A binder for this site on the two-component response regulator CreB had to meet two kinds of chemistry at once. One target helix exposed leucine, proline and tyrosine side chains, a largely nonpolar surface bordered by charged residues. Nearby, a loop ran into another helix and offered a serine hydroxyl, backbone groups and an arginine. Covering nonpolar surface is generally favorable, but polar groups stripped of water need new partners.

The target sequence was: MMNNKKQILCVEDDAAILLPLRYALEKEDWQVFWANTGNQAIDMIGQQAFDFIILDVGLPDLNGFEVCKKIRTFNQTPLLFLTARDDEIDRIIGLEIGADDYCPKPFSAREIVSRIKAIWRRMDLQNQQRNFQQNNLQQNENLSENSENKNLQTWQCHDESLKIHYLNQSLQLTRYEYRLLKLLIEHPEQVFSRQQLMDHVWENPEHSLERTVDTHIKSIRNKLKQISPENDPIETHRGFGYSLKKQ

The starting design, a 70-residue minibinder, was: SHYLRQELIKFVRAAQRVMRFPLTPAEEAGVVDEAEAIVAKIPGLDDPDRLEKLHQVGAILYLRVVRRKQ

Predicted complex (target, then binder):
Amino acid sequence: MMNNKKQILCVEDDAAILLPLRYALEKEDWQVFWANTGNQAIDMIGQQAFDFIILDVGLPDLNGFEVCKKIRTFNQTPLLFLTARDDEIDRIIGLEIGADDYCPKPFSAREIVSRIKAIWRRMDLQNQQRNFQQNNLQQNENLSENSENKNLQTWQCHDESLKIHYLNQSLQLTRYEYRLLKLLIEHPEQVFSRQQLMDHVWENPEHSLERTVDTHIKSIRNKLKQISPENDPIETHRGFGYSLKKQ
Amino acid sequence: SHYLRQELIKFVRAAQRVMRFPLTPAEEAGVVDEAEAIVAKIPGLDDPDRLEKLHQVGAILYLRVVRRKQ
């Protein structure tokens, strides 16, 4: 029997936290799966698809940040951290690792439901935009001769796998790093302000700090530097924003 | 209120199904009554916030019964 319900994975070892959350999620007619440990969660994600992951940082076997890093090597399902504190550093680290949102305990289950819906809505809009872009690119390739060799491109975006290659080497990017870099690649030399980057990339930009953009750009630069230490393809325009240099 | 109590009962029964650990009727009533008493001490909650607190406290009290019987 086909199941059209959204499937949510909750990674939480404390049943006192899980039970009210699960009840609220199930009232939305979503199917809830429960993993008590980080290793169980990784195994479950490897065996079936989920529409959302709720991940407690404080797990008994692994740090939740470590779990997220492992998941992101092979899976891009939207993910929200639950944490014991609302610390700016923990929030920045969680987003840098590839989380889509971050929610401190104690939390309102209604707020978690609202955040999940917002993230899915943003993904749906991005998928519609990607479909239009792919159709236009495919149509252009069919109608016009492009004499440039694709193997010589500095940047190769693989939208199906959400991966970017820089100088023919794969980058290991978080979800937000991928979105940021892809935006810059698609608009070469265009200067984006921090607010513009947040508006294009973040689901709830009004709840995020502008320096979160700086943290993600710094992380992207470090990864690019590991591939080509002599190049810095991202340009900082002090007081204005960021762009991708002409390549 | 009668509405909030009925919603709490539904939650406690859902918790029993999830944990596969049923309560006797007396134990279930005890969890419900104690959760209501605890949350009643919190001033200024509207019904949606009060219900969320009832679910949170109800889960803790249910699990306390579970741990006692294991």
């Amino acid at each position: 029997m086909m199941n059209n319900k959204k499937q949510i994975l909750c990674v939480e070892d404390d049943a006192a936290i899980l039970l009210p959350l699960r009840y609220a999620l199930e009232k939305e007619d979503w199917q809830v799966f429960w993993a008590n440990t980080g290793n169980q969660a990784i195994d479950m994600i490897g065996q079936q698809a989920f529409d959302f992951i709720i991940l407690d940082v404080g797990l008994p076997d692994l740090n939740g940040f470590e779990v997220c890093k492992k998941i992101r090597t092979f899976n891009q399902t939207p993910l929200l951290f639950l944490t014991a504190r609302d610390d700016e550093i923990d929030r920045i680290i969680g987003l840098e690792i590839g989380a889509d949102d971050y929610c401190p305990k104690p939390f309102s289950a209604r707020e978690i439901v609202s955040r999940i819906k917002a993230i899915w809505r943003r993904m749906d809009l991005q998928n519609q935009q990607r479909n239009f872009q792919q159709n236009n690119l495919q149509q252009n390739e069919n109608l016009s001769e492009n004499s440039e060799n694709k193997n010589l491109q500095t940047w190769q975006c693989h939208d199906e796998s959400l991966k970017i290659h820089y100088l023919n080497q794969s980058l290991q990017l978080t979800r937000y790093e991928y979105r940021l870099l892809k935006l810059l690649i698609e608009h070469p030399e265009q200067v984006f302000s921090r607010q513009q980057l947040m508006d294009h990339v973040w689901e709830n930009p009004e709840h995020s700090l502008e320096r979160t953009v700086d943290t993600h750009i710094k992380s992207i630069r470090n990864k690019l530097k590991q591939i080509s230490p002599e190049n810095d393809p991202i340009e900082t325009h002090r007081g204005f924003g960021y762009s991708l240099k002409k390549q | 209120s009668h509405y909030l109590r009925q919603e709490l009962i539904k939650f406690v029964r859902a918790a029993q199904r999830v944990m596969r650990f049923p309560l006797t009727p007396a134990e279930e009533a005890g969890v419900v009554d104690e959760a209501e008493a605890i949350v009643a001490k919190i001033p200024g909650l509207d019904d949606p916030d009060r219900l969320e607190k009832l679910h949170q406290v109800g889960a803790i009290l249910y699990l306390r019964v579970v741990r006692r019987k294991q």

All structures and effects on binding described here were predicted by computation, not measured. The binder faced CreB with its first and third helices. Each trial edited the best design so far, called the working design, and was compared with it.

The first trial, Gln56Phe in the third helix, was expected to reduce affinity. Gln56 had only grazed the target's Pro20 and Phe107, whereas the phenylalanine lay against target Ile93. The change of partner suggested that the binder had shifted, so the new hydrophobic contact was not simply an addition to the old interface.

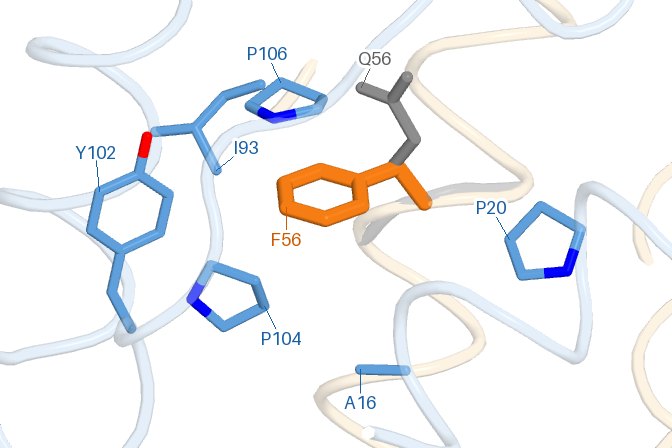
Gln56Phe is shown near target Pro20 and Ile93, with the old binder laid onto the new pose, the old side chain gray, the new one orange and target residues blue. The close-ups each come from a single predicted structure, whose polar contacts are dashed; some don't hold up in repeat predictions, and the text doesn't count them.

Glu52His, in the same helix, was expected to give a weaker binder. Glu52 had hydrogen-bonded to the target's Ser108 and the backbone of Arg110, and formed a salt bridge with that arginine. Histidine merely rested against Ser108. A mostly neutral ring probably could not replace a carboxylate that both accepted hydrogen bonds and paired with a positive charge.

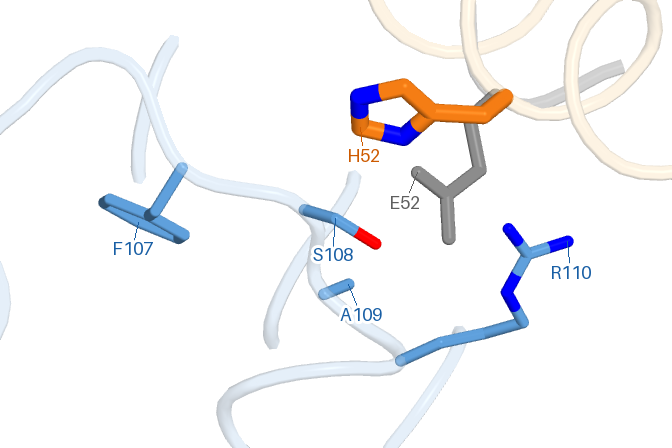
Glu52His is shown with target Ser108, Ala109 and Arg110.

The third trial combined Phe11Val and Asp49Gly, and was expected to reduce affinity sharply. Phe11, in the first helix, had covered the target's Leu19, Pro20 and Tyr23, while Asp49, in the third, had formed a salt bridge with target Arg110. The variant could not be placed reliably on CreB. Losing either the broad ring or the charge could have mattered, and the trial did not separate them.

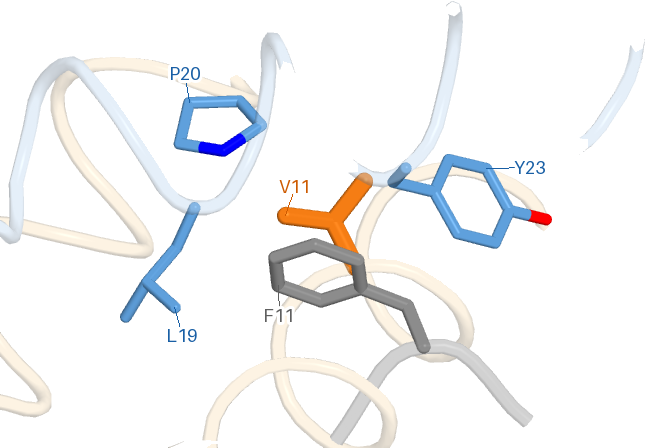
Phe11Val is shown with target Leu19, Pro20 and Tyr23.

With Gln56Tyr, affinity was expected to stay about the same. The tyrosine brushed the target's Ala16 and Pro20, making as little contact as glutamine had. Since phenylalanine had fared worse here, ring size alone could not explain the results. The hydroxyl may have better suited a partly exposed position.

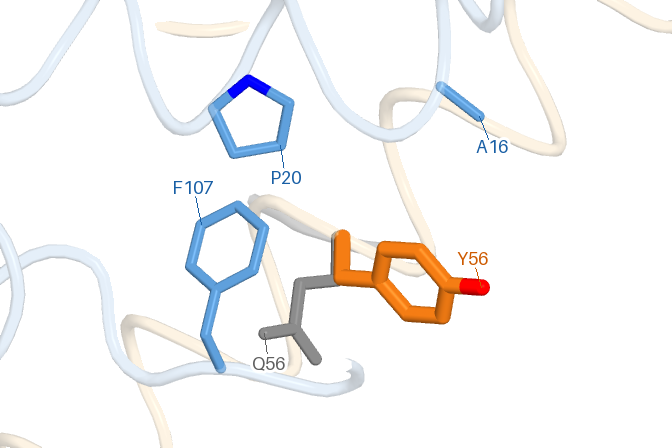
Gln56Tyr is shown with target Ala16, Pro20 and Phe107.

Glu7Met in the first helix and Pro48Trp in the third were together expected to weaken binding. Glu7 had lightly touched the target's Tyr23 and Lys27, and methionine kept only the touch on Tyr23. Tryptophan leaned on target Arg110, which proline had scarcely reached, but the binder's Glu52 lost its salt bridge to that arginine. This may have been a poor exchange, though neither edit could be singled out.

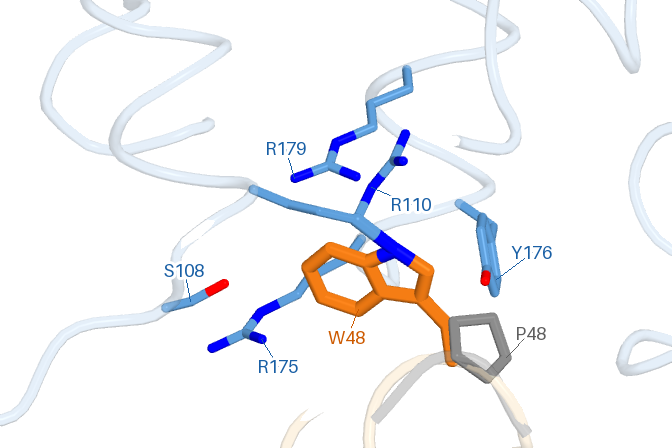
Pro48Trp is shown near target Ser108 and Arg110, with the old binder laid onto the new pose.

The sixth trial, His55Ile in the third helix, was expected to enhance affinity. Histidine had contacted the target's Tyr23, and isoleucine reached both Tyr23 and Pro20. A branched hydrocarbon plausibly suited these two rings better than a polar imidazole did. Elsewhere, binder Glu52 gained a hydrogen bond to the backbone of target Ala109 and stopped packing against Arg110, while keeping the salt bridge. Binder Ala59 lost contact with target Leu19. This variant became the working design.

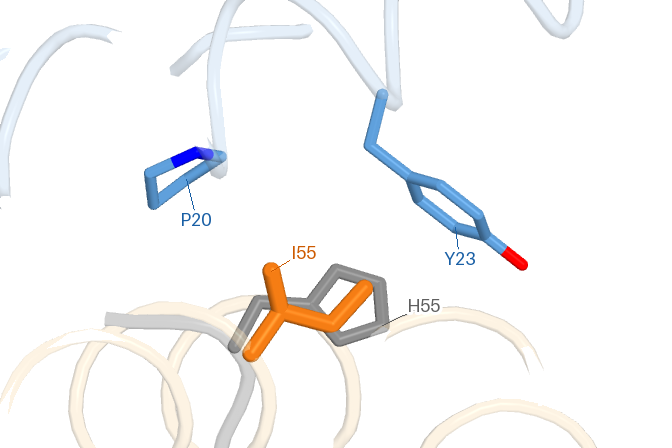
His55Ile is shown with target Pro20 and Tyr23.

Val18Leu, in the first helix, was expected to make a weaker binder. Valine had nestled among the target's Leu19, Arg22 and Trp34, and leucine kept only the latter two. The binder's Phe11 also lost target Pro20, and its Ala14 lost target Tyr23, as though the longer side chain had propped the helix away from CreB.

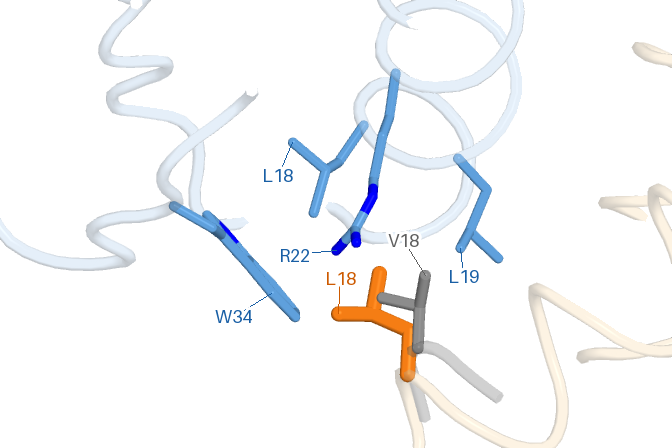
Val18Leu is shown with target Leu19, Arg22 and Trp34.

Pairing Glu7Leu with Glu52Arg was expected to reduce affinity greatly. In the working design, Glu7 formed a salt bridge with target Lys27, and Glu52 engaged the target's Ser108, Ala109 and Arg110. No dependable bound structure emerged for the variant. Removing one negative charge and reversing another probably spoiled the match to these basic residues.

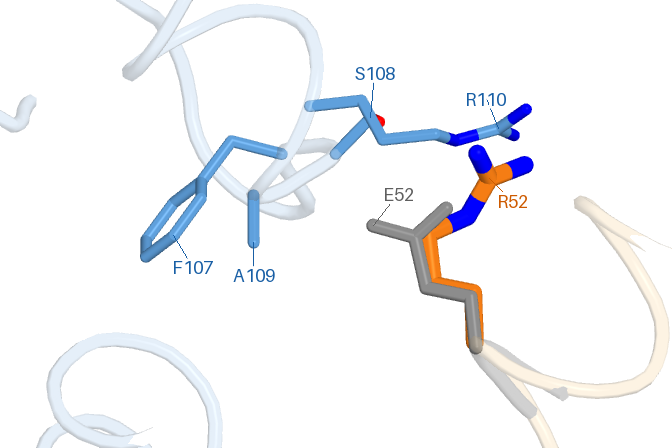
Glu52Arg is shown near target Ser108, Ala109 and Arg110, with the variant laid onto the earlier design's pose.

The ninth trial, Leu63Ala in the third helix, was expected to yield a much weaker binder. Leucine had spanned the target's Ala15, Ala16 and Leu19, but alanine reached only Ala16, which binder Ala59 now contacted too. In the first helix, Glu7 lost its salt bridge to target Lys27, and Phe11 and Ala14 lost contact with target Pro20 and Tyr23, respectively. The leucine's bulk thus appeared to help seat both helices.

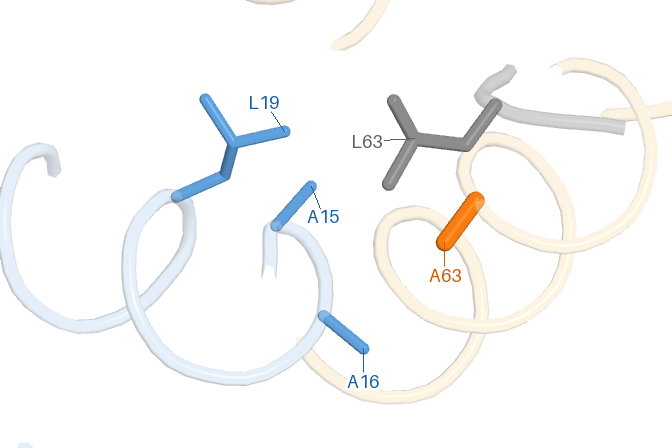
Leu63Ala is shown with target Ala15, Ala16 and Leu19.

Pro48Trp on its own was expected to leave affinity essentially unchanged. Tryptophan again replaced a glancing contact with packing against target Arg110, without evident benefit. This hinted that the fifth trial's loss had involved Glu7Met or the combination, although the working design had changed in between.

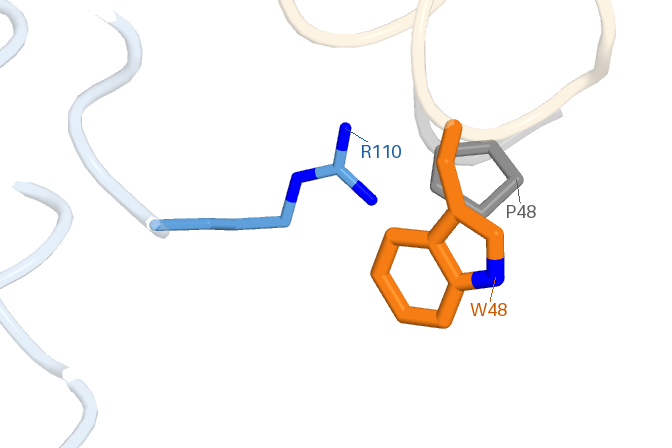
Pro48Trp is shown with target Arg110.

Val18Thr gave a design expected to bind about as well as the working design, and was not kept. Threonine preserved valine's contacts with the target's Leu19, Arg22 and Trp34. Both side chains are small and branch at the beta carbon, so, taken with the leucine result, shape seemed to matter more here than strict hydrophobicity.

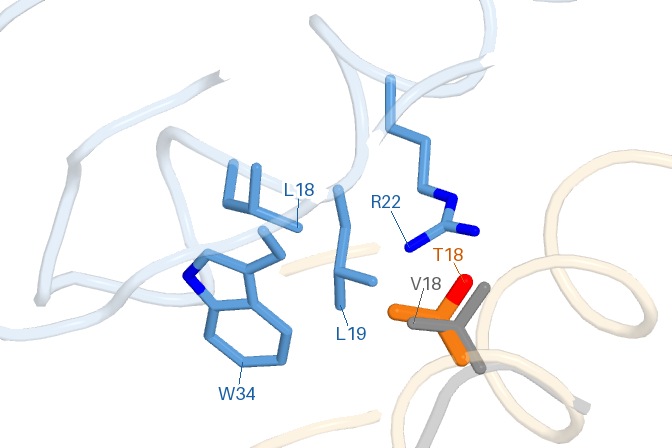
Val18Thr is shown with target Leu19, Arg22 and Trp34.

In the twelfth trial, Ala59Asn in the third helix was expected to reduce affinity severely. Alanine had sat against target Pro20. Asparagine kept that contact, reached target Leu19 and hydrogen-bonded to the backbone of target Ala16. However, the binder's Phe11, Ala14 and Met19 parted from the target's Pro20, Tyr23 and Trp34, respectively. The larger residue probably acted as a wedge, gaining local contacts at the first helix's expense.

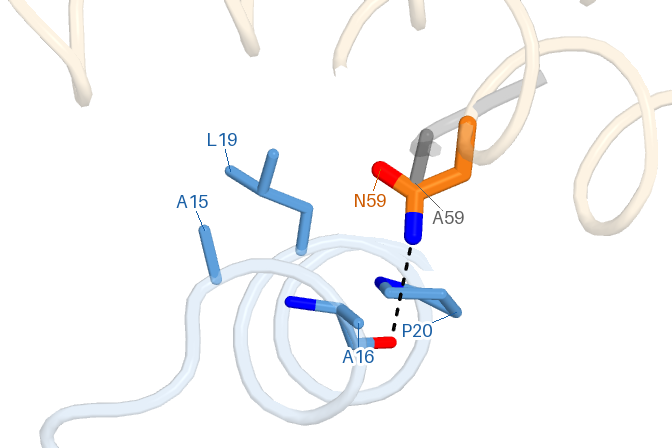
Ala59Asn is shown with target Ala16, Leu19 and Pro20.

Glu52Arg alone was expected to produce a far weaker binder. Glutamate's hydrogen bonds to target Ser108 and Ala109 and its salt bridge to Arg110 gave way to a faint contact with Ser108. Binder Asp49 lost its own bridge to Arg110 as well. Repulsion between the arginines was a likely cause, and this edit sufficed for a large predicted loss without Glu7Leu.

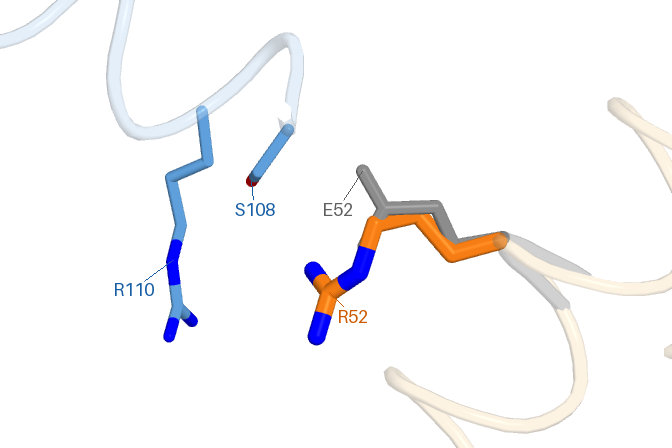
Glu52Arg is shown near target Ser108 and Arg110, with the old binder laid onto the new pose.

Glu7Tyr and Glu52Ser came next, and together were expected to reduce affinity steeply. They removed the carboxylates that had paired with target Lys27 and Arg110, and the variant's position on CreB was left uncertain. Neutral replacements could apparently be very costly too, though each edit's share remained unknown.

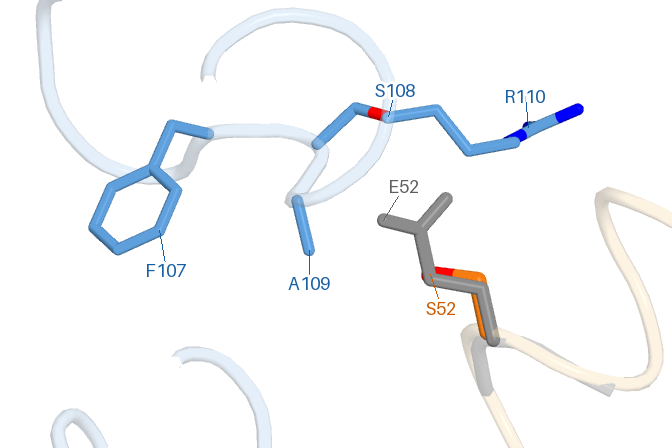
Glu52Ser is shown near target Ser108, Ala109 and Arg110, with the variant laid onto the earlier design's pose.

The fifteenth trial placed Lys10Glu and Ala14Met in the first helix, and the result was expected to be a stronger binder. Lys10 had only skimmed target Tyr23, whereas glutamate lay against it, hydrogen-bonded to it and formed a salt bridge with target Lys27. Methionine extended alanine's contact with Tyr23 to the target's Leu19 and Arg22. Binder Glu7 also gained a backbone hydrogen bond to Tyr23. Better charge pairing, broader packing or both could have been responsible, and both edits entered the working design.

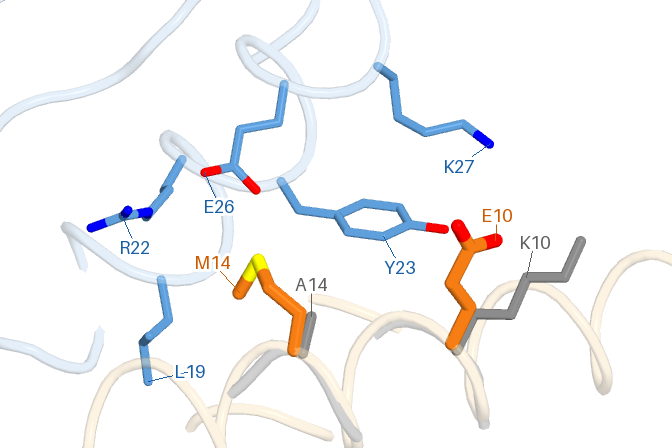
Lys10Glu and Ala14Met are shown with target Leu19, Arg22, Tyr23 and Lys27.

Phe11Arg with Tyr62Arg was expected to give a much weaker binder. Phe11 had lain across the target's Leu19, Pro20 and Tyr23, while Tyr62, in the third helix, had hardly reached Leu19. The variant had no reliable modelled placement. Putting a charge against the nonpolar patch was a plausible cause, but neither edit was tested alone.

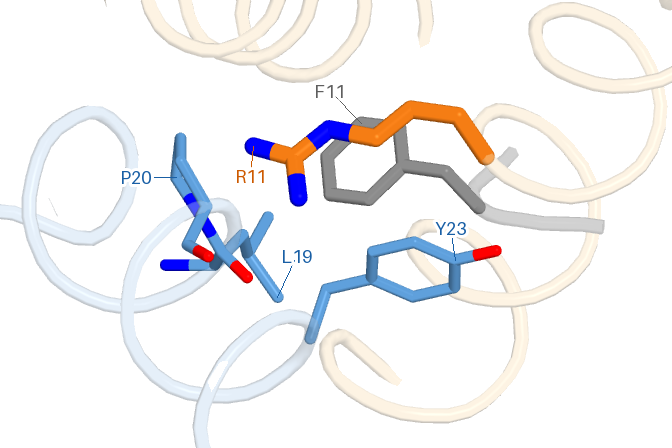
Phe11Arg is shown near target Leu19, Pro20 and Tyr23, with the variant laid onto the earlier design's pose.

The best design overall carried Lys10Glu, Ala14Met and His55Ile. It had a confidently predicted interface and was expected to be a stronger binder than the starting design.

Its sequence was: SHYLRQELIEFVRMAQRVMRFPLTPAEEAGVVDEAEAIVAKIPGLDDPDRLEKLIQVGAILYLRVVRRKQ

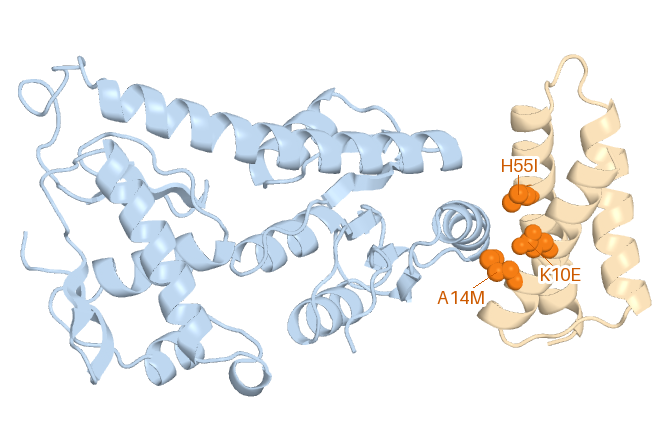
The final complex is shown with the target pale blue, the binder pale orange and the side chains that differ from the start as orange spheres.

Taken together, the predictions favored a closely fitted hydrophobic center flanked by acidic residues. The binder's Phe11, Met14 and Ile55 covered the target's Leu19, Pro20 and Tyr23, and binder Ala15, Met19 and Leu63 completed the packing around Leu19. Binder position 18 suited a compact, branched valine or threonine, and position 59 a small alanine. On one flank, binder Glu7 and Glu10 met target Tyr23 and Lys27. On the other, binder Asp49 and Glu52 met target Arg110, with single edits giving the clearest support for glutamate at 52.

The predictions disfavored removing or reversing that charge, shortening Leu63, and enlarging positions 18 or 59. Replacing Phe11 also looked costly, though only paired edits tested it, and aromatic rings at 48 or 56 brought no expected gain. New contacts tended to be favored only when the first helix stayed seated and the salt bridges survived.